Scientist: A glutamate on a strand of the target, a Rieske domain-containing protein from Pseudomonadota, sits in a site rich in lysines and leucines. The binder is a nanobody, and both chains are numbered sequentially, without an antibody scheme.

The target is: MAIHDAGKADELAIGERKLLKLNGEKILLFRLESGYHAVQANCTHLMMPLKKGKLLDGKTLQCPIHRAEFDVASGEVIKWANFPPGIQALNIVRKEKCLKTYAVSVEDGQLSVEV

The starting design is: QVQLQESGGGLVQPGGSLRLSCAASGFSPDDLGLYWVRQAPEKGLEWVSTIELHDGYTYYKDSVKGRFTVSRDNAKNTLYLQMNSLKPEDAAQYYCAKRPDDDGEYYYAGLDNLYRGQGTQVTVSS

Co-folded model of the target and the binder:
Amino acid sequence: MAIHDAGKADELAIGERKLLKLNGEKILLFRLESGYHAVQANCTHLMMPLKKGKLLDGKTLQCPIHRAEFDVASGEVIKWANFPPGIQALNIVRKEKCLKTYAVSVEDGQLSVEV
Amino acid sequence: QVQLQESGGGLVQPGGSLRLSCAASGFSPDDLGLYWVRQAPEKGLEWVSTIELHDGYTYYKDSVKGRFTVSRDNAKNTLYLQMNSLKPEDAAQYYCAKRPDDDGEYYYAGLDNLYRGQGTQVTVSS
Repeated sequence: MAIHDAGKADELAIGERKLLKLNGEKILLFRLESGYHAVQANCTHLMMPLKKGKLLDGKTLQCPIHRAEFDVASGEVIKWANFPPGIQALNIVRKEKCLKTYAVSVEDGQLSVEV
Repeated sequence: QVQLQESGGGLVQPGGSLRLSCAASGFSPDDLGLYWVRQAPEKGLEWVSTIELHDGYTYYKDSVKGRFTVSRDNAKNTLYLQMNSLKPEDAAQYYCAKRPDDDGEYYYAGLDNLYRGQGTQVTVSS
């Protein structure tokens, strides 16, 4: 486990995200009302980028391609891939998988991420 | 091309109210949110509030919660900031803003990396 500098806490507005590459991993860091959270930057369905995904109700990240939904804080699947209609046939072999999450800490206005 | 133009600033007494407007057009499908940010003289930019474009979910800086309300009139492409119970520390140039279109880079997000209009001045004095 290694701690990486992830920038200043106040550089993000609440509801925002930024994309990081730490120890070879692409990570989305979010600032939510509940705090800072980090998840893998690619959807677990077909590894499509999540960085342009909508943030629903301030907490749920929707993949922009196949509309799988994940709780940002926990990485848990809220809704699996469901777009375009018919994609569900692939879900027999592409089963639900949570996003990998990363511990985030804030100290003196500085963000750190454990990878 | 995104166009953002703020209006509605002015001089008010402490405890007064103002409603700021932002005429906002030219969004791409990738745009996620609109922001109000402010800058007092000789200070850095400070985030005030956010509204998510797709569902209208809102966030506020703690010091303005309960006093400020952000809203959007989609028919008029206008973002509003209703500011009540204004305090001297609220005096600032106010901007509506969005993140620039993302081209896939790993970059510093900072408030100074926002696309914003020219701003509108709010002055609070007795």

Colleague: Every structure and binding outcome here is a computational prediction, not a measurement.

Scientist: Start with Y57R, Y59N and G104L. Binder Tyr57 hydrogen-bonds to target Glu33, Tyr59 lies against target Ile14, Gly15, Glu33 and Gly58, and Gly104 grazes target Lys51. Do these changes impair binding?

Colleague: Yes, predicted binding is impaired, and no reliable pose emerges. Losing both tyrosine rings probably removes a broad contact surface, though no change is isolated.

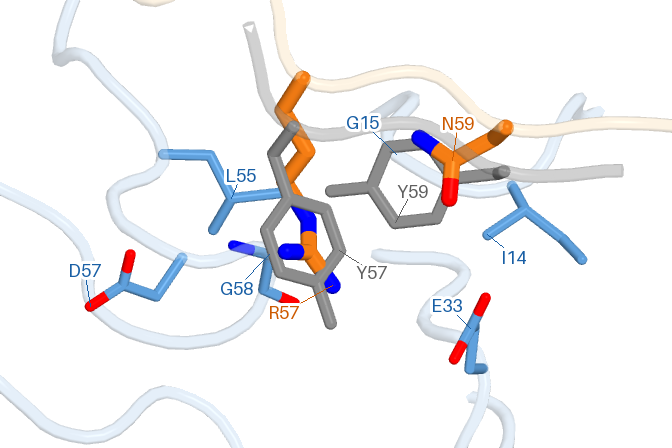
Y59N and Y57R near target Ile14, Glu33 and Gly58, with old side chains gray, new ones orange and target residues blue. In every panel, a dashed line is a polar contact in that particular model; the description keeps to bonds found in a majority of the models.

Scientist: Describe the effect of D55K, Y106H and Y108W. Binder Asp55 hydrogen-bonds to the backbone of target Asp57, despite their like charges. Tyr106 has no steady contact, and Tyr108 brushes target Glu11.

Colleague: Predicted affinity falls sharply, and the binder's placement becomes uncertain. Lysine looks attractive beside an aspartate, but it cannot accept a backbone hydrogen bond, which may matter more.

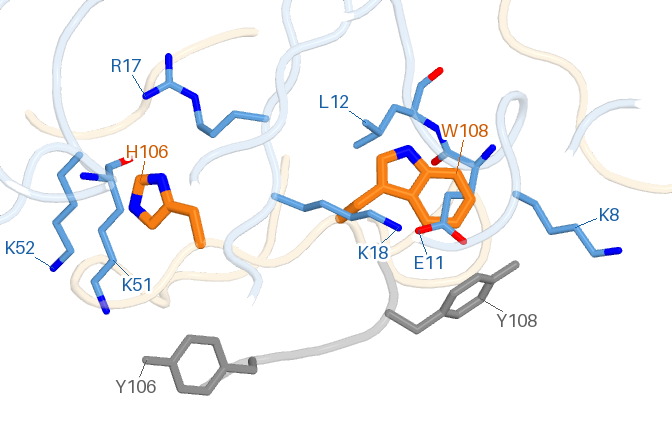
Y108W and Y106H, overlaid on the earlier pose, near target Glu11, Arg17 and Lys18.

Scientist: Do D30K, E52R and Y59I sacrifice binding strength? Binder Asp30 forms a salt bridge with target Lys52, Glu52 skims target Gly15 and Leu55, and Tyr59 covers the patch around target Ile14.

Colleague: Yes, much predicted strength is sacrificed, with no dependable pose. Lysine at binder position 30 would face another lysine, plausibly turning attraction into repulsion.

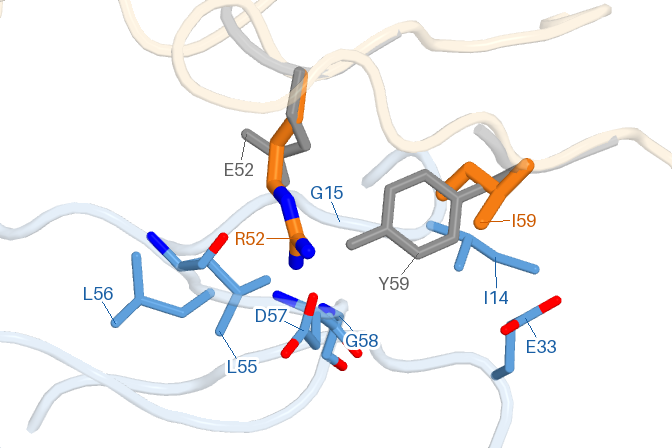
Y59I and E52R, overlaid on the earlier pose, near target Ile14, Gly15 and Leu55.

Scientist: Rate E52V, R99K and L111H as positive, negative or null. Binder Arg99 pairs with target Glu16 and bonds to the target's Glu11 backbone, while binder Glu52 and Leu111 make only glancing contact.

Colleague: Strongly negative, by prediction, and the pose is unresolved. Lysine keeps the charge but may not reproduce arginine's reach and spread of hydrogen bonds. The other changes could also contribute.

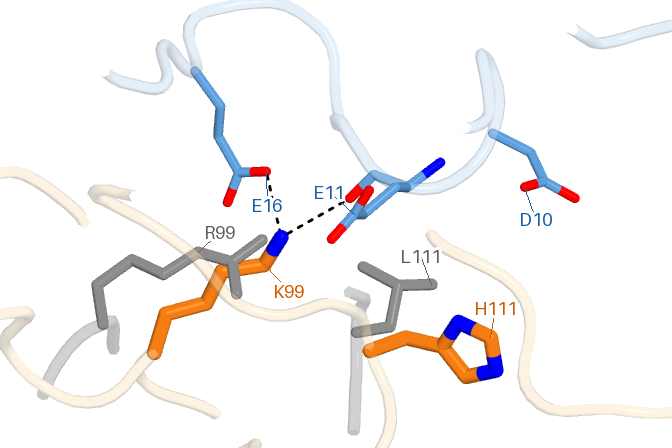
R99K and L111H beside target Asp10, Glu11 and Glu16.

Scientist: Do H54Q, D55S and G104L impair binding? Binder His54 rests on target Lys54 and Leu55, bonding to the latter's backbone. Asp55 bonds to the backbone of target Asp57, and Gly104 grazes target Lys51.

Colleague: Yes, modelled binding is badly impaired. No convincing pose remains, perhaps because neighboring bonds to the target's backbone are disturbed together.

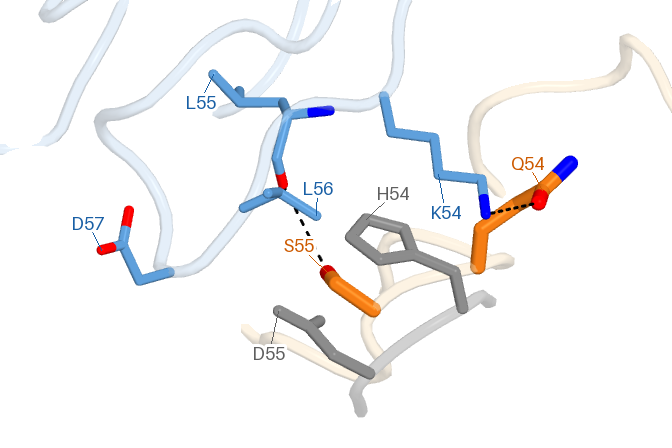
H54Q and D55S along target Lys54 through Asp57.

Scientist: Describe the result of Y57N, G110Y and L111E. Binder Tyr57 bonds to target Glu33 and lies on target Asp57 and Gly58. Gly110 and Leu111 just reach target Glu11.

Colleague: Predicted affinity drops steeply, without a trustworthy pose. Besides the lost ring, a bulky tyrosine and a new acid near target Glu11 could bring crowding and repulsion.

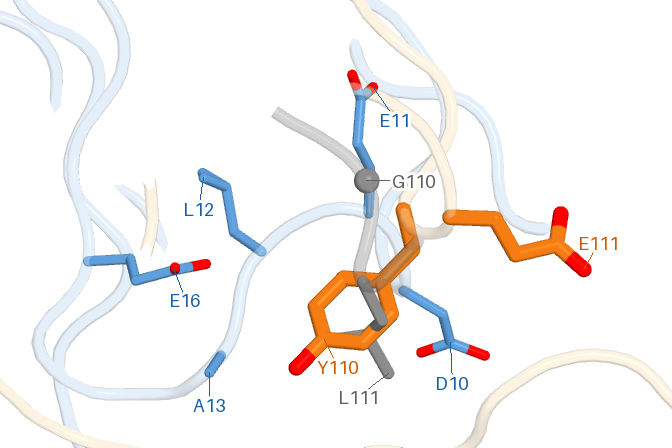
G110Y and L111E near target Asp10, Glu11 and Leu12.

Scientist: Do R99S, D102L and Y108N sacrifice strength? Binder Arg99 and Asp102 form salt bridges with target Glu16 and Lys51 respectively, and Tyr108 brushes target Glu11.

Colleague: Yes, predicted strength is sacrificed, and the binder has no clear placement. Neither serine nor leucine can keep a salt bridge, a likely cost.

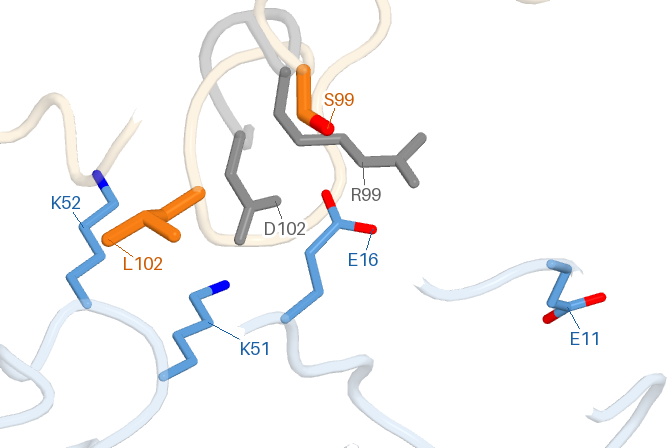
D102L and R99S, overlaid on the earlier pose, near target Glu16 and Lys51.

Scientist: Rate Y35R, Y57T and Y106W. Binder Tyr35 sits against target Ala13 and Glu16, hydrogen-bonding to the latter. Tyr57 bonds to target Glu33, and Tyr106 lacks a steady partner.

Colleague: Negative for predicted affinity, with no settled pose. Arginine could complement the glutamate, but may replace the ring poorly against alanine, and threonine is much shorter than tyrosine.

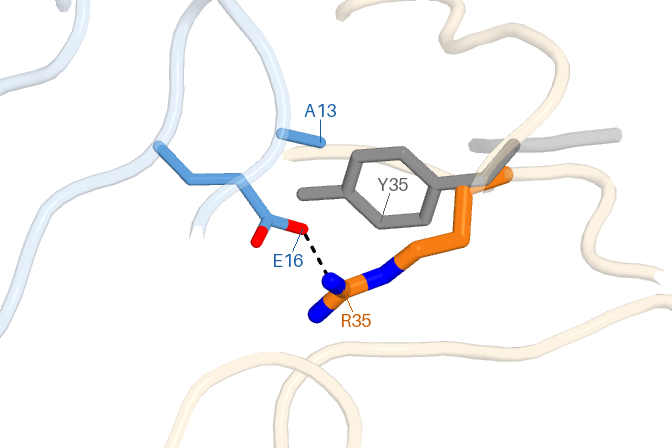
Y35R beside target Ala13 and Glu16.

Scientist: Do G33A, E52M and D103N impair binding? Binder Gly33 and Asp103 have no consistent contacts, and Glu52 skims target Gly15 and Leu55.

Colleague: No, predicted binding improves, and this variant becomes the working design. Binder Met52 still only skims, and the other new residues stay out of steady contact. Binder Tyr59 gains a bond to the target's Gly58 backbone, while His54 loses its hold on target Leu55 and Tyr57 its bond to target Glu33. Removing a charge beside leucine may help, but the contacts offer no clear explanation.

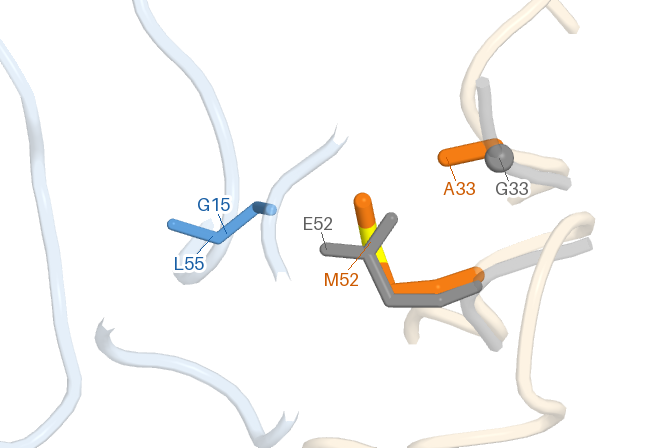
E52M and G33A with target Gly15 and Leu55.

Scientist: Describe what follows from M52L, N103D and A109S. Binder Met52 lightly touches the target, Asn103 has no steady partner, and Ala109 rests on target Glu11 and Leu12.

Colleague: Predicted affinity rises, and all three changes carry forward. Binder Leu52 now nestles against target Leu55, while Ser109 makes lighter contact and Tyr107 leaves target Lys18. The fit between leucines is a plausible cause, though it is not isolated.

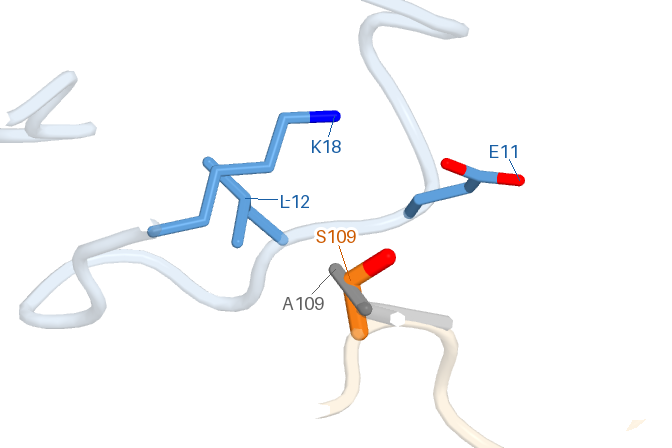
A109S near target Glu11, Leu12 and Lys18.

Scientist: Do Y35K, R99N and L111Q sacrifice strength? Binder Tyr35 and Arg99 both hold target Glu16, and Leu111 grazes target Glu11.

Colleague: Yes, the predicted loss is large. Binder Lys35 takes over the salt bridge to target Glu16 and Asn99 hydrogen-bonds to it, but the ring's packing disappears, as does binder Thr50's bond to the target's Ile14 backbone. Satisfying the glutamate's charge seems insufficient.

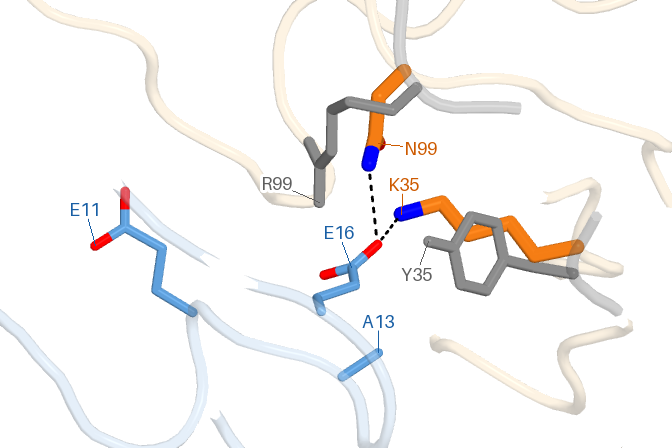
Y35K and R99N around target Ala13 and Glu16.

Scientist: Rate H54N, Y107W and S109A. Binder His54 now lies on target Lys54 and Leu56. Tyr107 leans on target Arg17 and Lys51, bonding to the latter's backbone, and Ser109 brushes target Glu11, Leu12 and Lys18.

Colleague: Positive, by prediction, so this becomes the working design. Binder Asn54 keeps contact with target Lys54 and bonds to the target's Leu55 backbone. Trp107 keeps the tyrosine's packing partners without its hydrogen bond, and Ala109 settles on target Glu11. A compact amide may suit that backbone, and a broad ring those long basic side chains, but the credit cannot be divided.

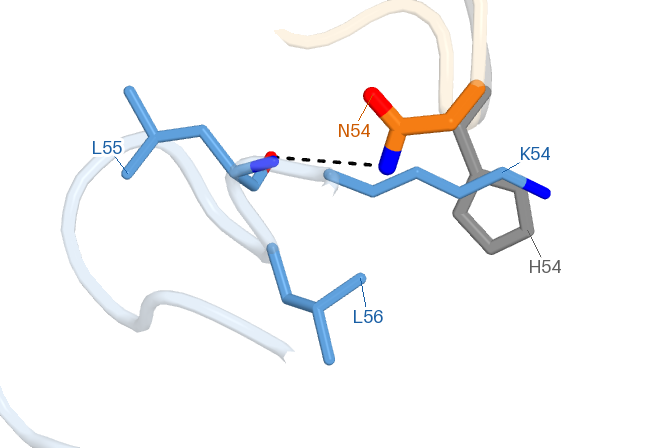
H54N beside target Lys54, Leu55 and Leu56.

Scientist: Do L52M, N54H and G56D impair binding? Binder Leu52 presses on target Leu55, Asn54 bonds to its backbone, and Gly56 has no steady contact.

Colleague: Yes, predicted binding is severely impaired. Binder Met52 makes only light contact, and His54 lacks the backbone bond. Those losses may contribute, and binder Asp56, with no steady partner, might strain a loop that favors glycine.

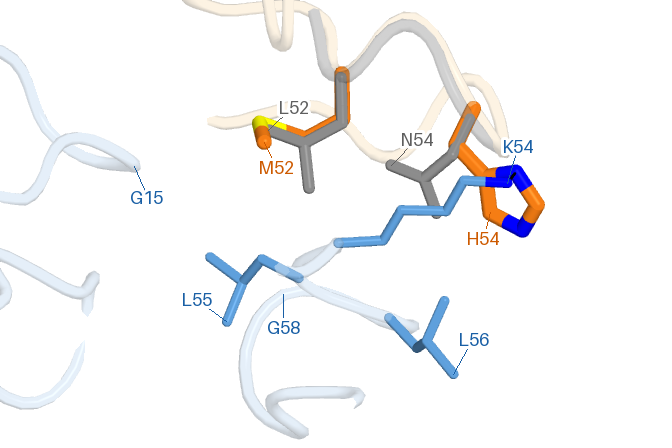
N54H and L52M near target Gly15, Lys54 and Leu55.

Scientist: Describe the effect of D30E, Y35H and Y59H. Binder Asp30 pairs with target Lys52, Tyr35 covers target Ala13 and Glu16, and Tyr59 spans target Ile14, Gly15, Glu33 and Gly58.

Colleague: Predicted affinity falls a long way. Binder Glu30 keeps the salt bridge, and both histidines hydrogen-bond to target glutamates. However, His35 loses target Ala13 and His59 packs only against target Ile14, suggesting that the larger rings matter for coverage.

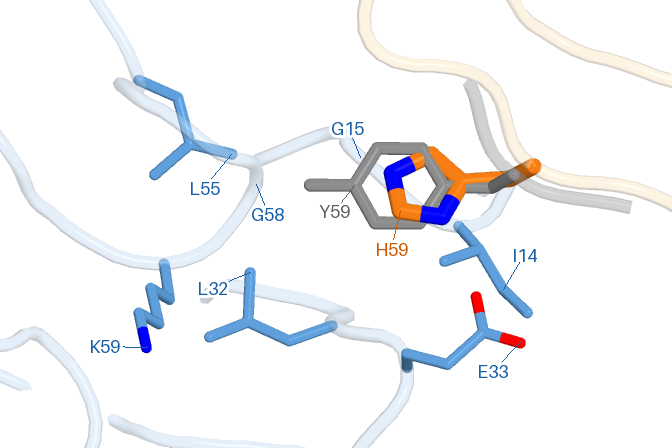
Y59H near target Ile14, Gly15, Glu33 and Gly58.

Scientist: Do L52M, N54H and D112S sacrifice strength? Binder Leu52 and Asn54 engage target Leu55, while binder Asp112 has no regular partner.

Colleague: Yes, a great deal of predicted strength goes. Yet binder Met52 sits against target Leu55, and His54 makes the backbone bond with broader packing. The contacts do not explain this loss, so that bond alone cannot be the case for asparagine.

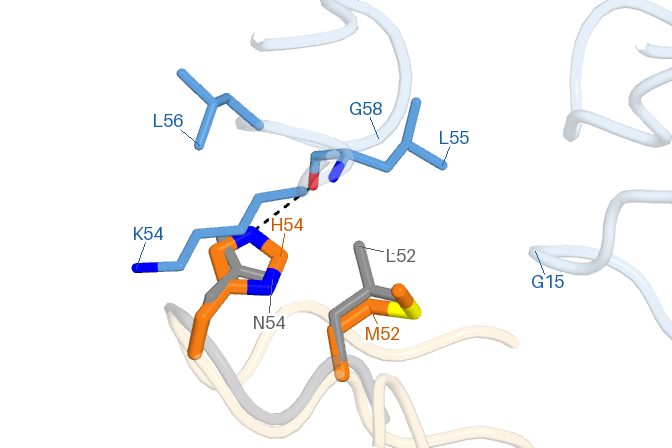
N54H and L52M beside target Lys54, Leu55 and Leu56.

Scientist: Rate L52M, D112S and N113Y. Binder Leu52 rests on target Leu55, and neither Asp112 nor Asn113 steadily touches the target.

Colleague: Negative, in the predictions. Binder Met52 keeps the packing, and the binder's CDR3 loop gains contacts, but Tyr35 loses target Glu16 and Tyr59 no longer lies against target Gly58. The binder may shift at the expense of those tyrosines.

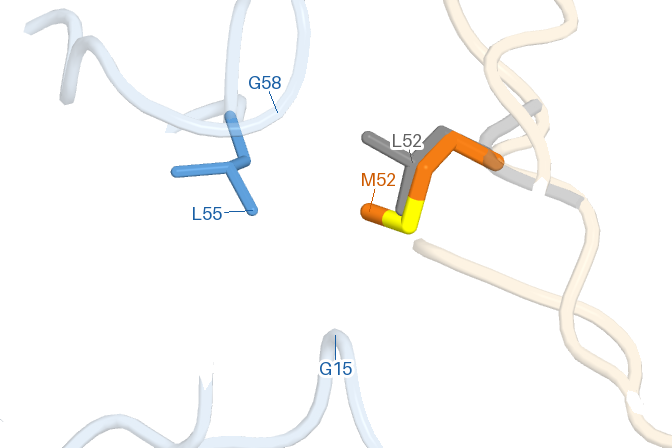
L52M near target Gly15, Leu55 and Gly58.

Scientist: Do N54S, D55I and Y59L impair binding? Binder Asn54, Asp55 and Tyr59 hydrogen-bond to the target's backbone at Leu55, Asp57 and Gly58 respectively.

Colleague: Yes, computed binding is greatly impaired, leaving no credible pose. Isoleucine and leucine side chains cannot make those bonds, and serine may be too short.

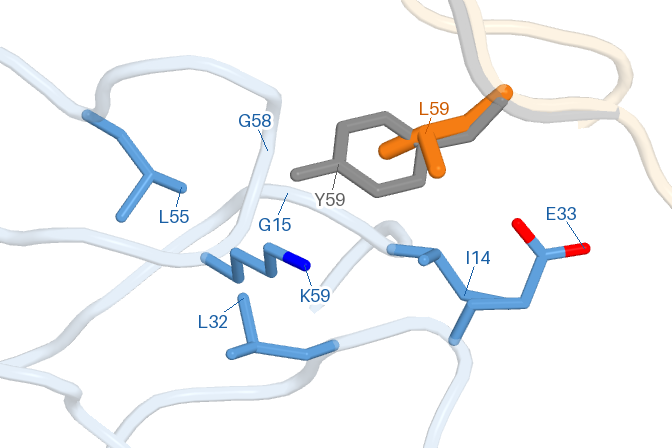
Y59L, overlaid on the earlier pose, near target Ile14, Glu33 and Gly58.

Scientist: Describe the result of Y35R, N54D and R99G. Binder Tyr35 and Arg99 hold target Glu16, and Asn54 bonds to the target's Leu55 backbone.

Colleague: Predicted affinity falls heavily, and the pose is undetermined. Replacing both partners of target Glu16 probably hurts, and aspartate also lacks asparagine's side-chain hydrogen-bond donor.

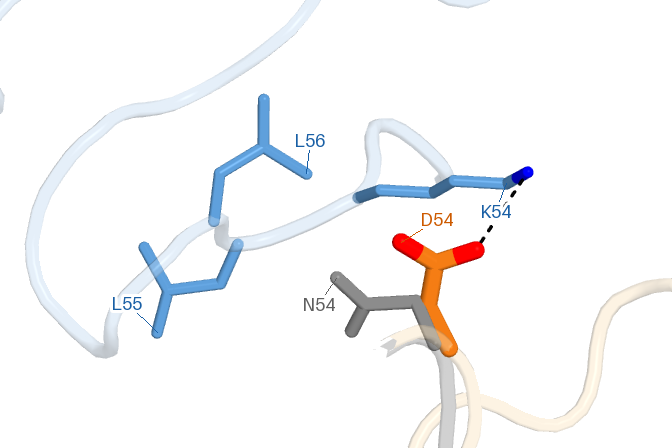
N54D beside target Lys54, Leu55 and Leu56.

Scientist: Which design is best overall?

Colleague: The working design that took on H54N, Y107W and S109A. With positions 103 and 109 restored, its net changes are G33A, E52L, H54N and Y107W. It is predicted to bind far better than the start, with moderate confidence in the interface.

Its sequence is: QVQLQESGGGLVQPGGSLRLSCAASGFSPDDLALYWVRQAPEKGLEWVSTILLNDGYTYYKDSVKGRFTVSRDNAKNTLYLQMNSLKPEDAAQYYCAKRPDDDGEYWYAGLDNLYRGQGTQVTVSS

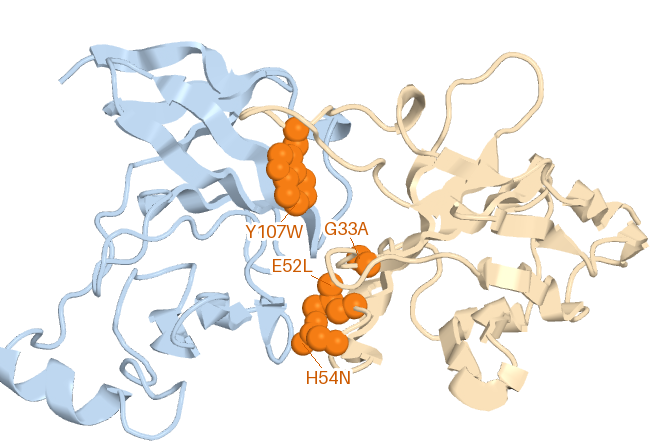
The final complex, with the target pale blue, the binder pale orange and side chains that differ from the start as orange spheres.

Scientist: So what does this target want from a binder?

Colleague: The predictions favor a ring and a positive charge at target Glu16, supplied by binder Tyr35 and Arg99. They favor broad aromatics, binder Trp47, Tyr57 and Tyr59, across the patch from target Ala13 and Ile14 to Gly58. Along target Lys54 through Asp57, they favor hydrophobic leucine at binder position 52, with compact Asn54 and Asp55 bonding to the backbone. Binder Asp30 supplies an acid for target Lys52, and Trp107 a large ring for target Arg17 and Lys51.

Because the changes come in groups, each preference is an inference. Still, the predictions disfavor variants that replace the binder's tyrosines at 35, 57 or 59, give up Arg99, reverse the charge at 30 or 55, or return Leu52 to methionine. A substitute that keeps a hydrogen bond or salt bridge may still fall short if it gives up the packing around it.